Side-chain changes in a nanobody designed against BsaR

The target is BsaR, a bacterial type III secretion system protein: MDLATLVTEGMKLIGRGDLVPEGSSLDNHSTISLSLGEQQVIHIAVVDEYPVIWTPLQTDLPALRPEVKGGLLDILTEEPAPLFYPGSPALRQTDNGAELVGCFSHNAVSGAEPFVQALDQFVRLSQQCHTLILRG

The starting binder is a nanobody: EVQLVESGGGVVQPGGSLRLSCAASGSVSRNSIMAWYRQAPGKQRELVALIFSALGPTSADSVKGRFTISRVNAKDTVYLQMNSLRPEDTALYYCYMNNVAGDRVDQYWGQGTLVTVSS

Predicted complex (target, then binder):
Amino acid sequence: MDLATLVTEGMKLIGRGDLVPEGSSLDNHSTISLSLGEQQVIHIAVVDEYPVIWTPLQTDLPALRPEVKGGLLDILTEEPAPLFYPGSPALRQTDNGAELVGCFSHNAVSGAEPFVQALDQFVRLSQQCHTLILRG
Amino acid sequence: EVQLVESGGGVVQPGGSLRLSCAASGSVSRNSIMAWYRQAPGKQRELVALIFSALGPTSADSVKGRFTISRVNAKDTVYLQMNSLRPEDTALYYCYMNNVAGDRVDQYWGQGTLVTVSS
């Protein structure tokens, strides 16, 4: 099942078919952007043949205090994430700030249910990261 | 290993309400999906409602507006609030969990709790 079909079917499964662009076919060469709240946007695309998901964290990693960086590490290592290759989403620093980024495992893209389960975990981890950064 | 135990089923008049409970015990992951399914006599098991950890709840079209799933993470318990019950809601209701543990994603089912809607 291609990535665009997974996003479409996944959004329908969670009752958010309204987030899928109406009357258009998403393709595997475009970035799909999901607005899951007023300030949270999730991006999904095929990057170098890998199915990737990412979200801006609206901060710069070098600017964070050590205890906040430690808390981010705890969030990302506390539970297994077998729906992400190689086992967890990661933090990366870009020119536009820090991002949480994940690569969907083969199992995660095998159907709508595992895909939404992966998406759900990514969203939850993202929310935990945002909360920690705001408090820190 | 996770075990699921449902409760709250019973006999109720059309238009009535029931609240089903499902208690999960064992190694419940924060990245678990919990759901209610039902199976009426002579029919296939069907999804009633789902709840995710971050994406929140959804209900099947046939029960939307009448049934609401909710979750209390501190108790590893999921509920199904069933309002405006109809005779066609008569079924055996099953709790379901898709749990992430280690490198595995495992599925668990409860034994079911019977709901009968009759005048």

The site is largely helical. The target's Leu13, Ile14, Val116 and Leu119 offer a hydrophobic surface, bordered by the polar Glu113, Gln117, Asp120, Gln121 and Arg124. A neighboring stretch adds Glu78, Glu79, Pro82 and Leu83. Numbering is sequential along each chain and follows no antibody scheme.

All structures and binding effects here are computed and await experimental testing. Every mutation is in the binder, and each mutant is built on and compared with the reference, the best design so far.

The first mutant has proline in place of Ser53 in CDR2 and tyrosine in place of Val105 in CDR3. The serine hydrogen-bonds to the target's Asp120 and Arg124, while the valine grazes Pro82, Leu83 and Gln117. Set against the starting design, its predicted affinity comes out ahead, and both mutations are kept. Proline rests on Asp120, and tyrosine lies against the target's Leu83 and Pro114. A stiffer loop or more buried surface could be responsible, but the two cannot be separated.

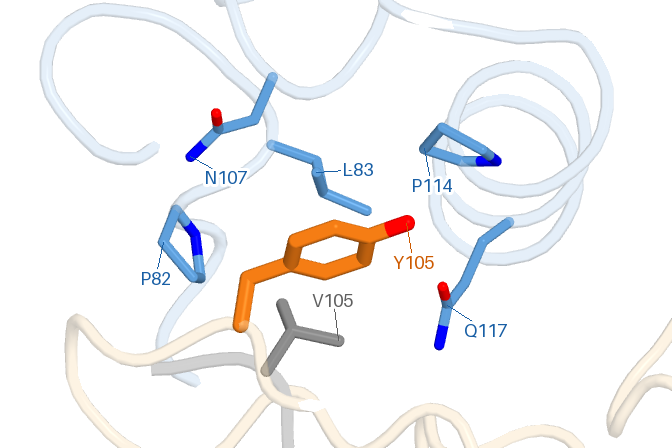
Tyrosine in place of Val105 near the target's Leu83 and Pro114, with the old side chain gray, the new one orange and target residues blue. Only one of the repeated predictions is pictured each time, with dashes for its possible hydrogen bonds; some don't hold up in repeat predictions, and the text doesn't count them.

Next come valine in place of Ile33 in CDR1 and lysine in place of Phe52 in CDR2. The isoleucine touches the target's Glu113 and Gln117, and the ring covers Ile14, Val116, Gln117 and Asp120. By the model's reckoning, this mutant is a far weaker binder than the reference. Valine retains only Gln117, lysine keeps most of the ring's partners, and the binder's Tyr96 and Asn98 lose their hydrogen bonds to Glu113. A charge on hydrophobic surface is a plausible cost, though valine may contribute.

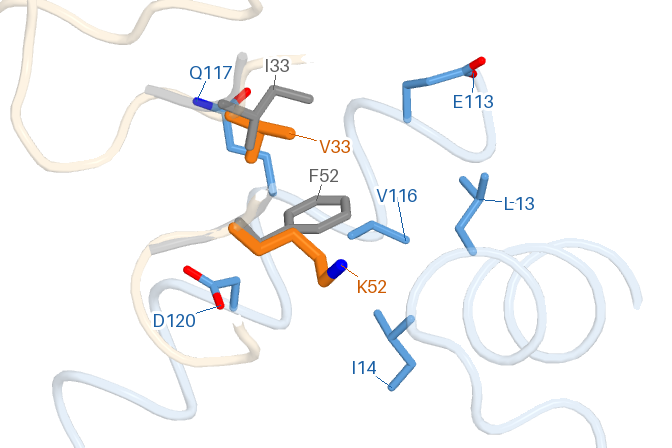
Lysine in place of Phe52 and valine in place of Ile33, with the target's Ile14, Glu113 and Val116.

Glutamine in place of Tyr96 changes a CDR3 residue that leans on and hydrogen-bonds to the target's Glu113. The computed binding verdict is unfavorable. Glutamine makes no lasting contact, probably for lack of reach.

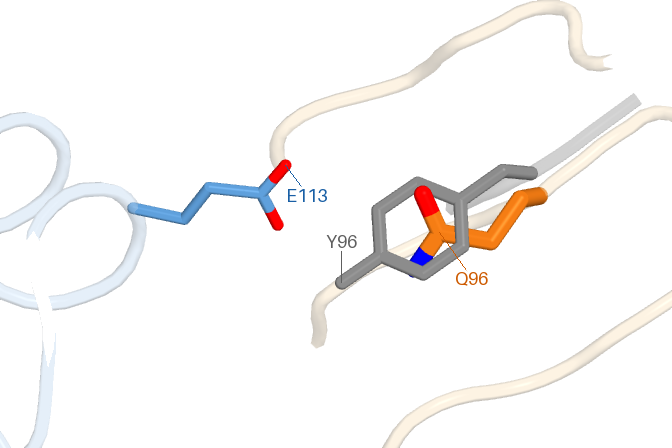
Glutamine in place of Tyr96, with the target's Glu113.

Serine in place of Leu55 alters a CDR2 residue nestled against the target's Ile14, Leu119 and Asp120, with a backbone hydrogen bond to the last. Following this mutation, predicted binding is greatly reduced. No reliable bound structure emerges, but a small polar side chain presumably leaves this hydrophobic spot unfilled.

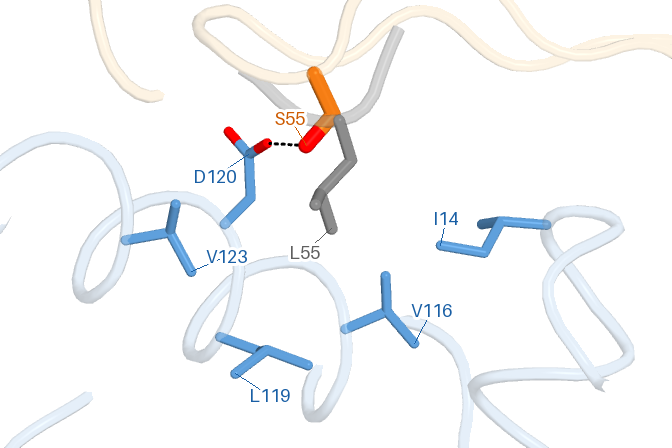
Serine in place of Leu55, with the target's Ile14, Leu119 and Asp120.

Another mutant has tyrosine in place of Pro53, which rests on the target's Asp120, and glycine in place of Arg104, a CDR3 residue with no settled partner. Incorporating both is expected to reduce affinity. Tyrosine makes a backbone hydrogen bond to Asp120, and glycine contacts nothing consistently. Either change could loosen its loop.

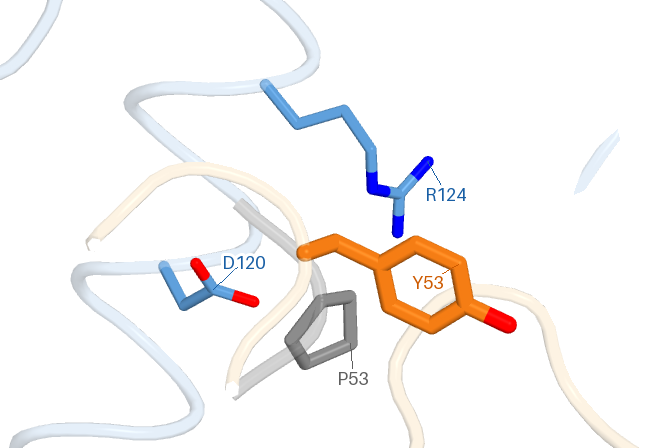
Tyrosine in place of Pro53, with the target's Asp120 and Arg124.

Arginine in place of Asn31 changes a CDR1 residue that touches the target's Gln121 and makes a backbone hydrogen bond to Gln117. For this mutant, modelled association is disfavored relative to the reference. Arginine forms a salt bridge with the target's Glu79 and bonds to the backbone of Pro80, but loses the Gln117 bond. The long side chain may gain its new partners at the expense of local fit.

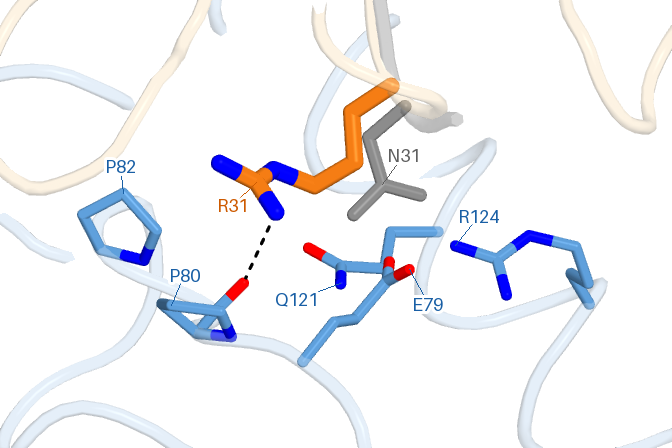
Arginine in place of Asn31, with the target's Glu79, Pro80 and Gln121.

Serine in place of Phe52 revisits the ring lying across the target's Ile14, Val116, Gln117 and Asp120. Set against the reference, predicted affinity comes out behind. Serine hydrogen-bonds to Asp120 but leaves the others. New contacts elsewhere, including the binder's Leu47 on the target's Leu13, apparently cannot replace the ring's hydrophobic cover.

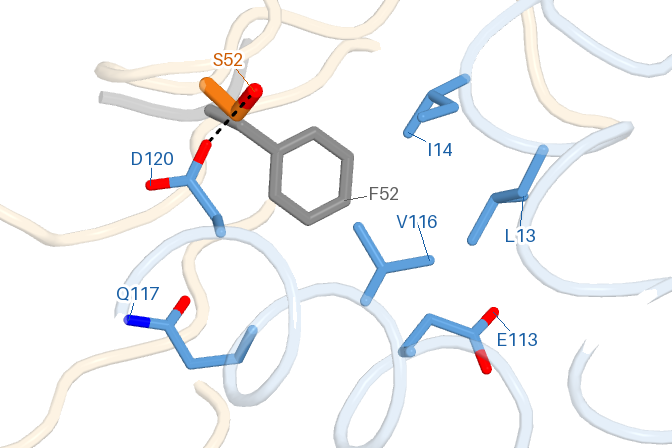
Serine in place of Phe52, with the target's Ile14, Val116 and Asp120.

Methionine in place of the same Phe52 comes with serine in place of Leu50, which sits against the target's Leu13. The model rates this mutant a weaker binder than the reference. Methionine still meets the target's Ile14, Val116 and Asp120, but serine gives up Leu13, and the binder's Leu55 slips off the target's Leu119. Thinner hydrophobic packing is the likely cause, with neither mutation singled out.

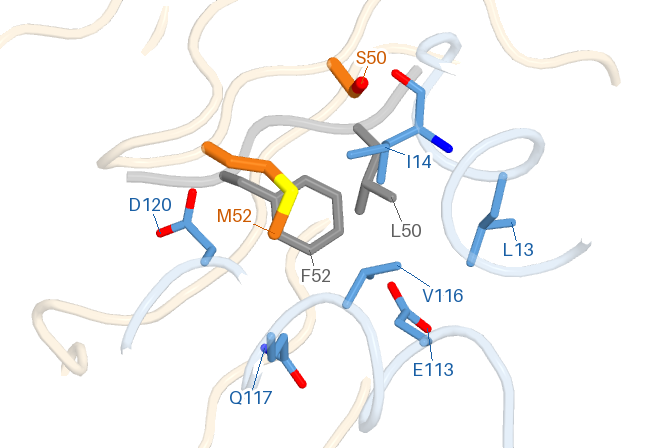
Methionine in place of Phe52 and serine in place of Leu50, with the target's Leu13, Ile14 and Val116.

Glutamate in place of Tyr96 again changes a hydrogen-bond partner of the target's Glu113. The predicted verdict on binding is unfavorable. The carboxylates now sit close together and probably repel each other. Since neutral glutamine also falls short, losing the tyrosine may be costly in itself.

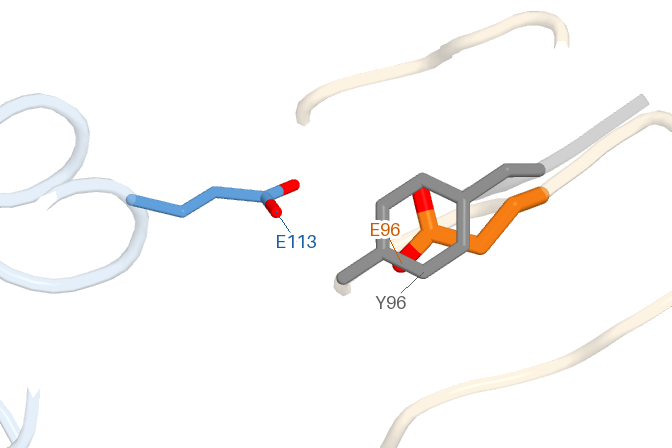
Glutamate in place of Tyr96, with the target's Glu113.

Asparagine in place of Thr58 alters a CDR2 residue touching the target's Ile14. With this mutation, computed binding is enhanced, and the mutant becomes the reference. Asparagine keeps Ile14, reaches the target's Gly15 and hydrogen-bonds to the backbone of Leu13. Its amide seems to suit exposed backbone at the hydrophobic patch's edge. Elsewhere, the binder's Arg30 gains a salt bridge to the target's Glu79.

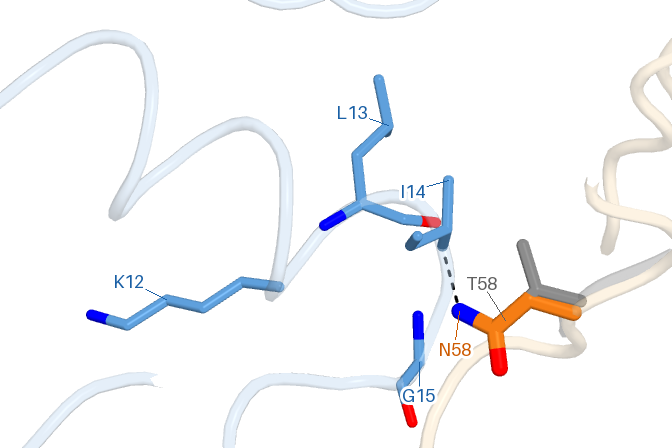
Asparagine in place of Thr58, with the target's Leu13, Ile14 and Gly15.

In CDR1, glutamate in place of Arg30 is paired with lysine in place of Ser32. The arginine bridges to the target's Glu79 and lies against Arg124, while the serine skims Gln117. Incorporating the pair is predicted to lower affinity. Lysine remains peripheral, and glutamate faces Glu79 with a like charge. That repulsion is a reasonable suspect, although it is not tested alone.

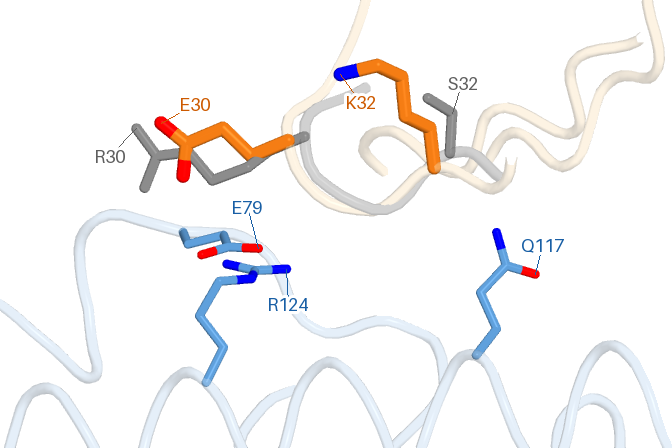
Glutamate in place of Arg30 and lysine in place of Ser32, with the target's Glu79, Gln117 and Arg124.

Aspartate in place of Asn31 changes a residue that now hydrogen-bonds to the target's Glu79, Gln121 and Arg124. Modelled association is on par with the reference, which is retained. Aspartate keeps the Gln121 bond and forms a salt bridge with Arg124, a gain perhaps cancelled by the target's nearby Glu79 and Asp120.

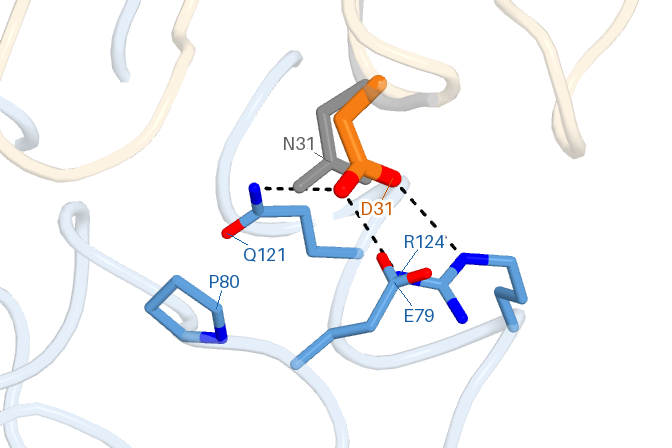
Aspartate in place of Asn31, with the target's Glu79, Gln121 and Arg124.

Tyrosine in place of Ser32 enlarges a residue that only brushes the target's Gln117. Its computed affinity comes out behind that of the reference. Tyrosine makes the same marginal contact, so the contacts do not explain the loss.

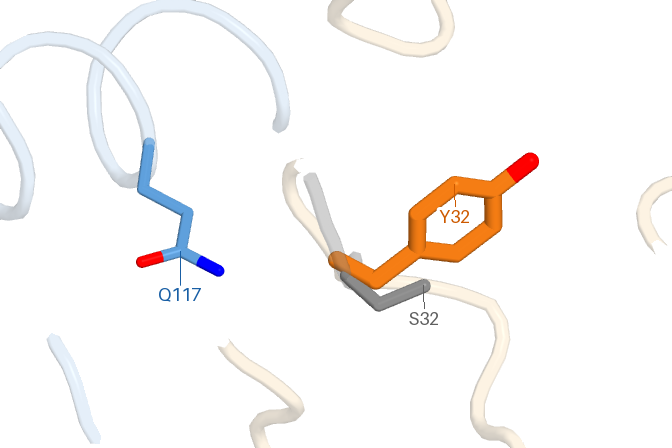
Tyrosine in place of Ser32, with the target's Gln117.

Alanine in place of Ile33 shortens a side chain resting on the target's Glu113 and Gln117. By the model's reckoning, it is about as good a binder as the reference, which stays unchanged. Alanine hardly reaches either residue, suggesting that isoleucine's contacts add little.

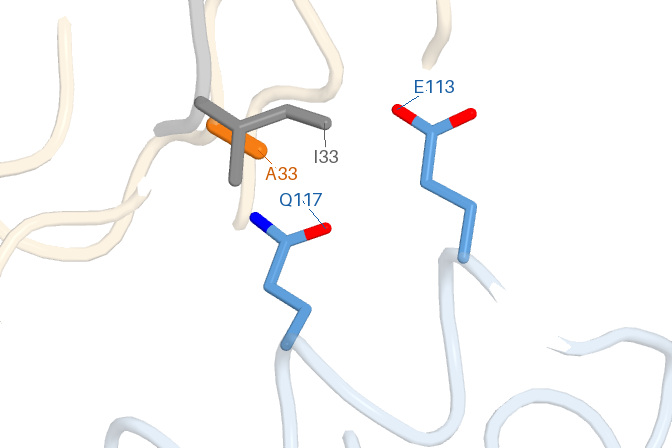
Alanine in place of Ile33, with the target's Glu113 and Gln117.

The next mutant has serine in place of both Arg30, which pairs with the target's Glu79, and Pro53, which touches its Asp120. The modelled binding verdict is unfavorable. The binder's Ser30 hydrogen-bonds to Glu79, and its Ser53 regains bonds to the target's Asp120 and Arg124. These may not repay the lost salt bridge, the lost rigidity, or both.

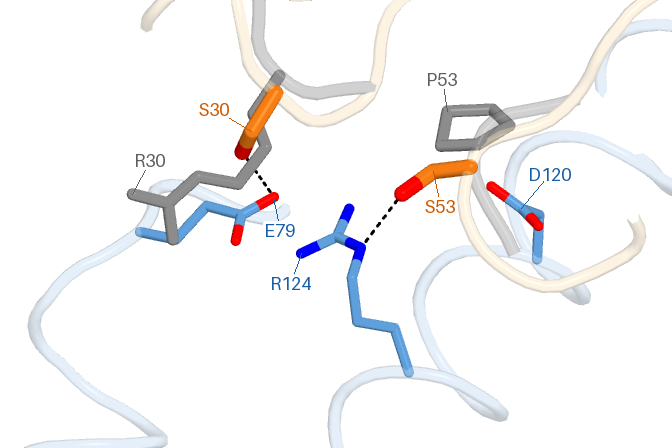
Serine in place of Arg30 and Pro53, with the target's Glu79, Asp120 and Arg124.

Alanine in place of Phe52 comes with aspartate in place of Asn58. The ring spans the target's Leu13, Ile14, Val116, Gln117 and Asp120, and the asparagine bonds to Leu13's backbone. Following these mutations, predicted binding is sharply reduced. The binder cannot be placed with any certainty. Plausibly alanine removes hydrophobic cover while aspartate removes a hydrogen-bond donor, but their shares are unknown.

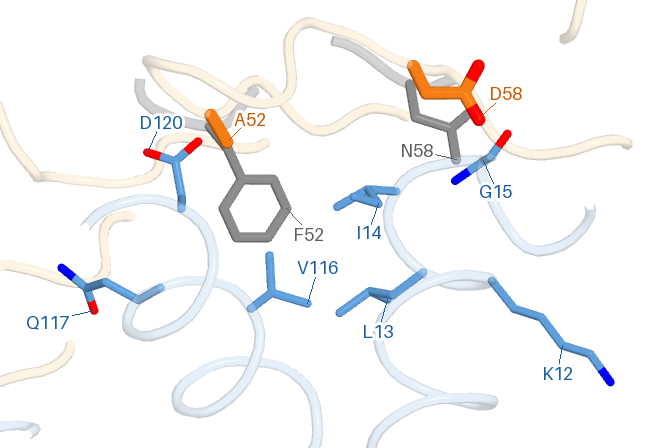
Alanine in place of Phe52 and aspartate in place of Asn58, with the target's Leu13, Ile14 and Val116.

Serine in place of Gly102 alters a CDR3 residue at the fringe of the target's Pro82. Incorporating it is expected to leave affinity about the same, and it is not kept. Serine finds no stable partner and probably faces solvent.

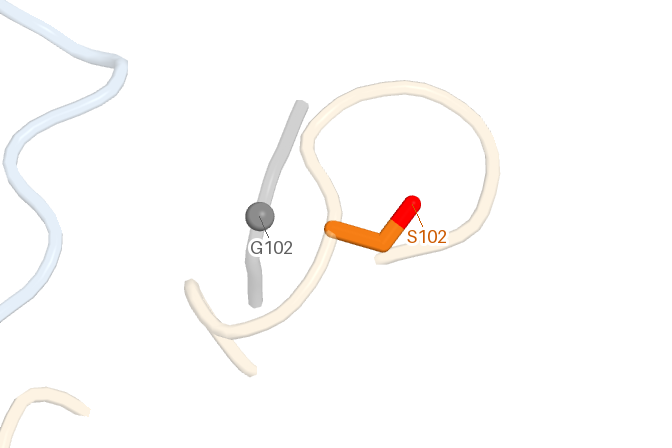
Serine in place of Gly102, with no target residue close enough to draw.

Methionine in place of Ile33 returns to the side chain against the target's Glu113 and Gln117. For this mutant, predicted association is favored over the reference, and the mutation is kept. Methionine rests on Glu113 alone, while the binder's Arg30 gains a salt bridge with the target's Glu78. As alanine is tolerated here, the benefit may be indirect, with the flexible, unbranched chain letting CDR1 settle differently.

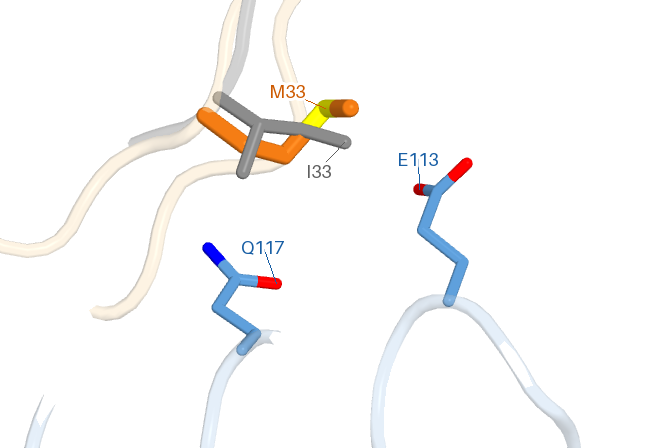
Methionine in place of Ile33, with the target's Glu113 and Gln117.

The best design overall carries Met33, Pro53, Asn58 and Tyr105. Its interface is modelled with confidence, and it is predicted to bind far better than the start: EVQLVESGGGVVQPGGSLRLSCAASGSVSRNSMMAWYRQAPGKQRELVALIFPALGPNSADSVKGRFTISRVNAKDTVYLQMNSLRPEDTALYYCYMNNVAGDRYDQYWGQGTLVTVSS

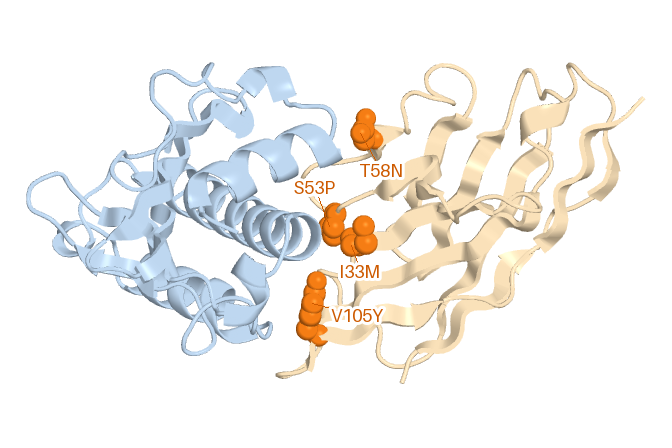
The final complex, with the target pale blue, the binder pale orange and the side chains that differ from the start as orange spheres.

The predictions favor a hydrophobic center in CDR2, with the binder's Phe52 and Leu55 covering the target's Ile14, Val116 and Leu119, and the binder's Leu50 on the target's Leu13. Around it they favor well-placed hydrogen bonds, from tyrosine at 96 to the target's Glu113 and from asparagine at 58 to the backbone of its Leu13. Methionine is preferred at binder position 33, and a short polar residue at 31. The binder's Arg30 beside the target's Glu78 and Glu79, its rigid Pro53 and its aromatic Tyr105 also belong to the favored design, though their support comes only from paired mutations.

On the binder, the predictions argue against small polar residues at 52 or 55, shorter or acidic replacements at 96, arginine at 31 and tyrosine at 32. With less certainty, they also discourage a charge at 52 and an acid at 30 or 58.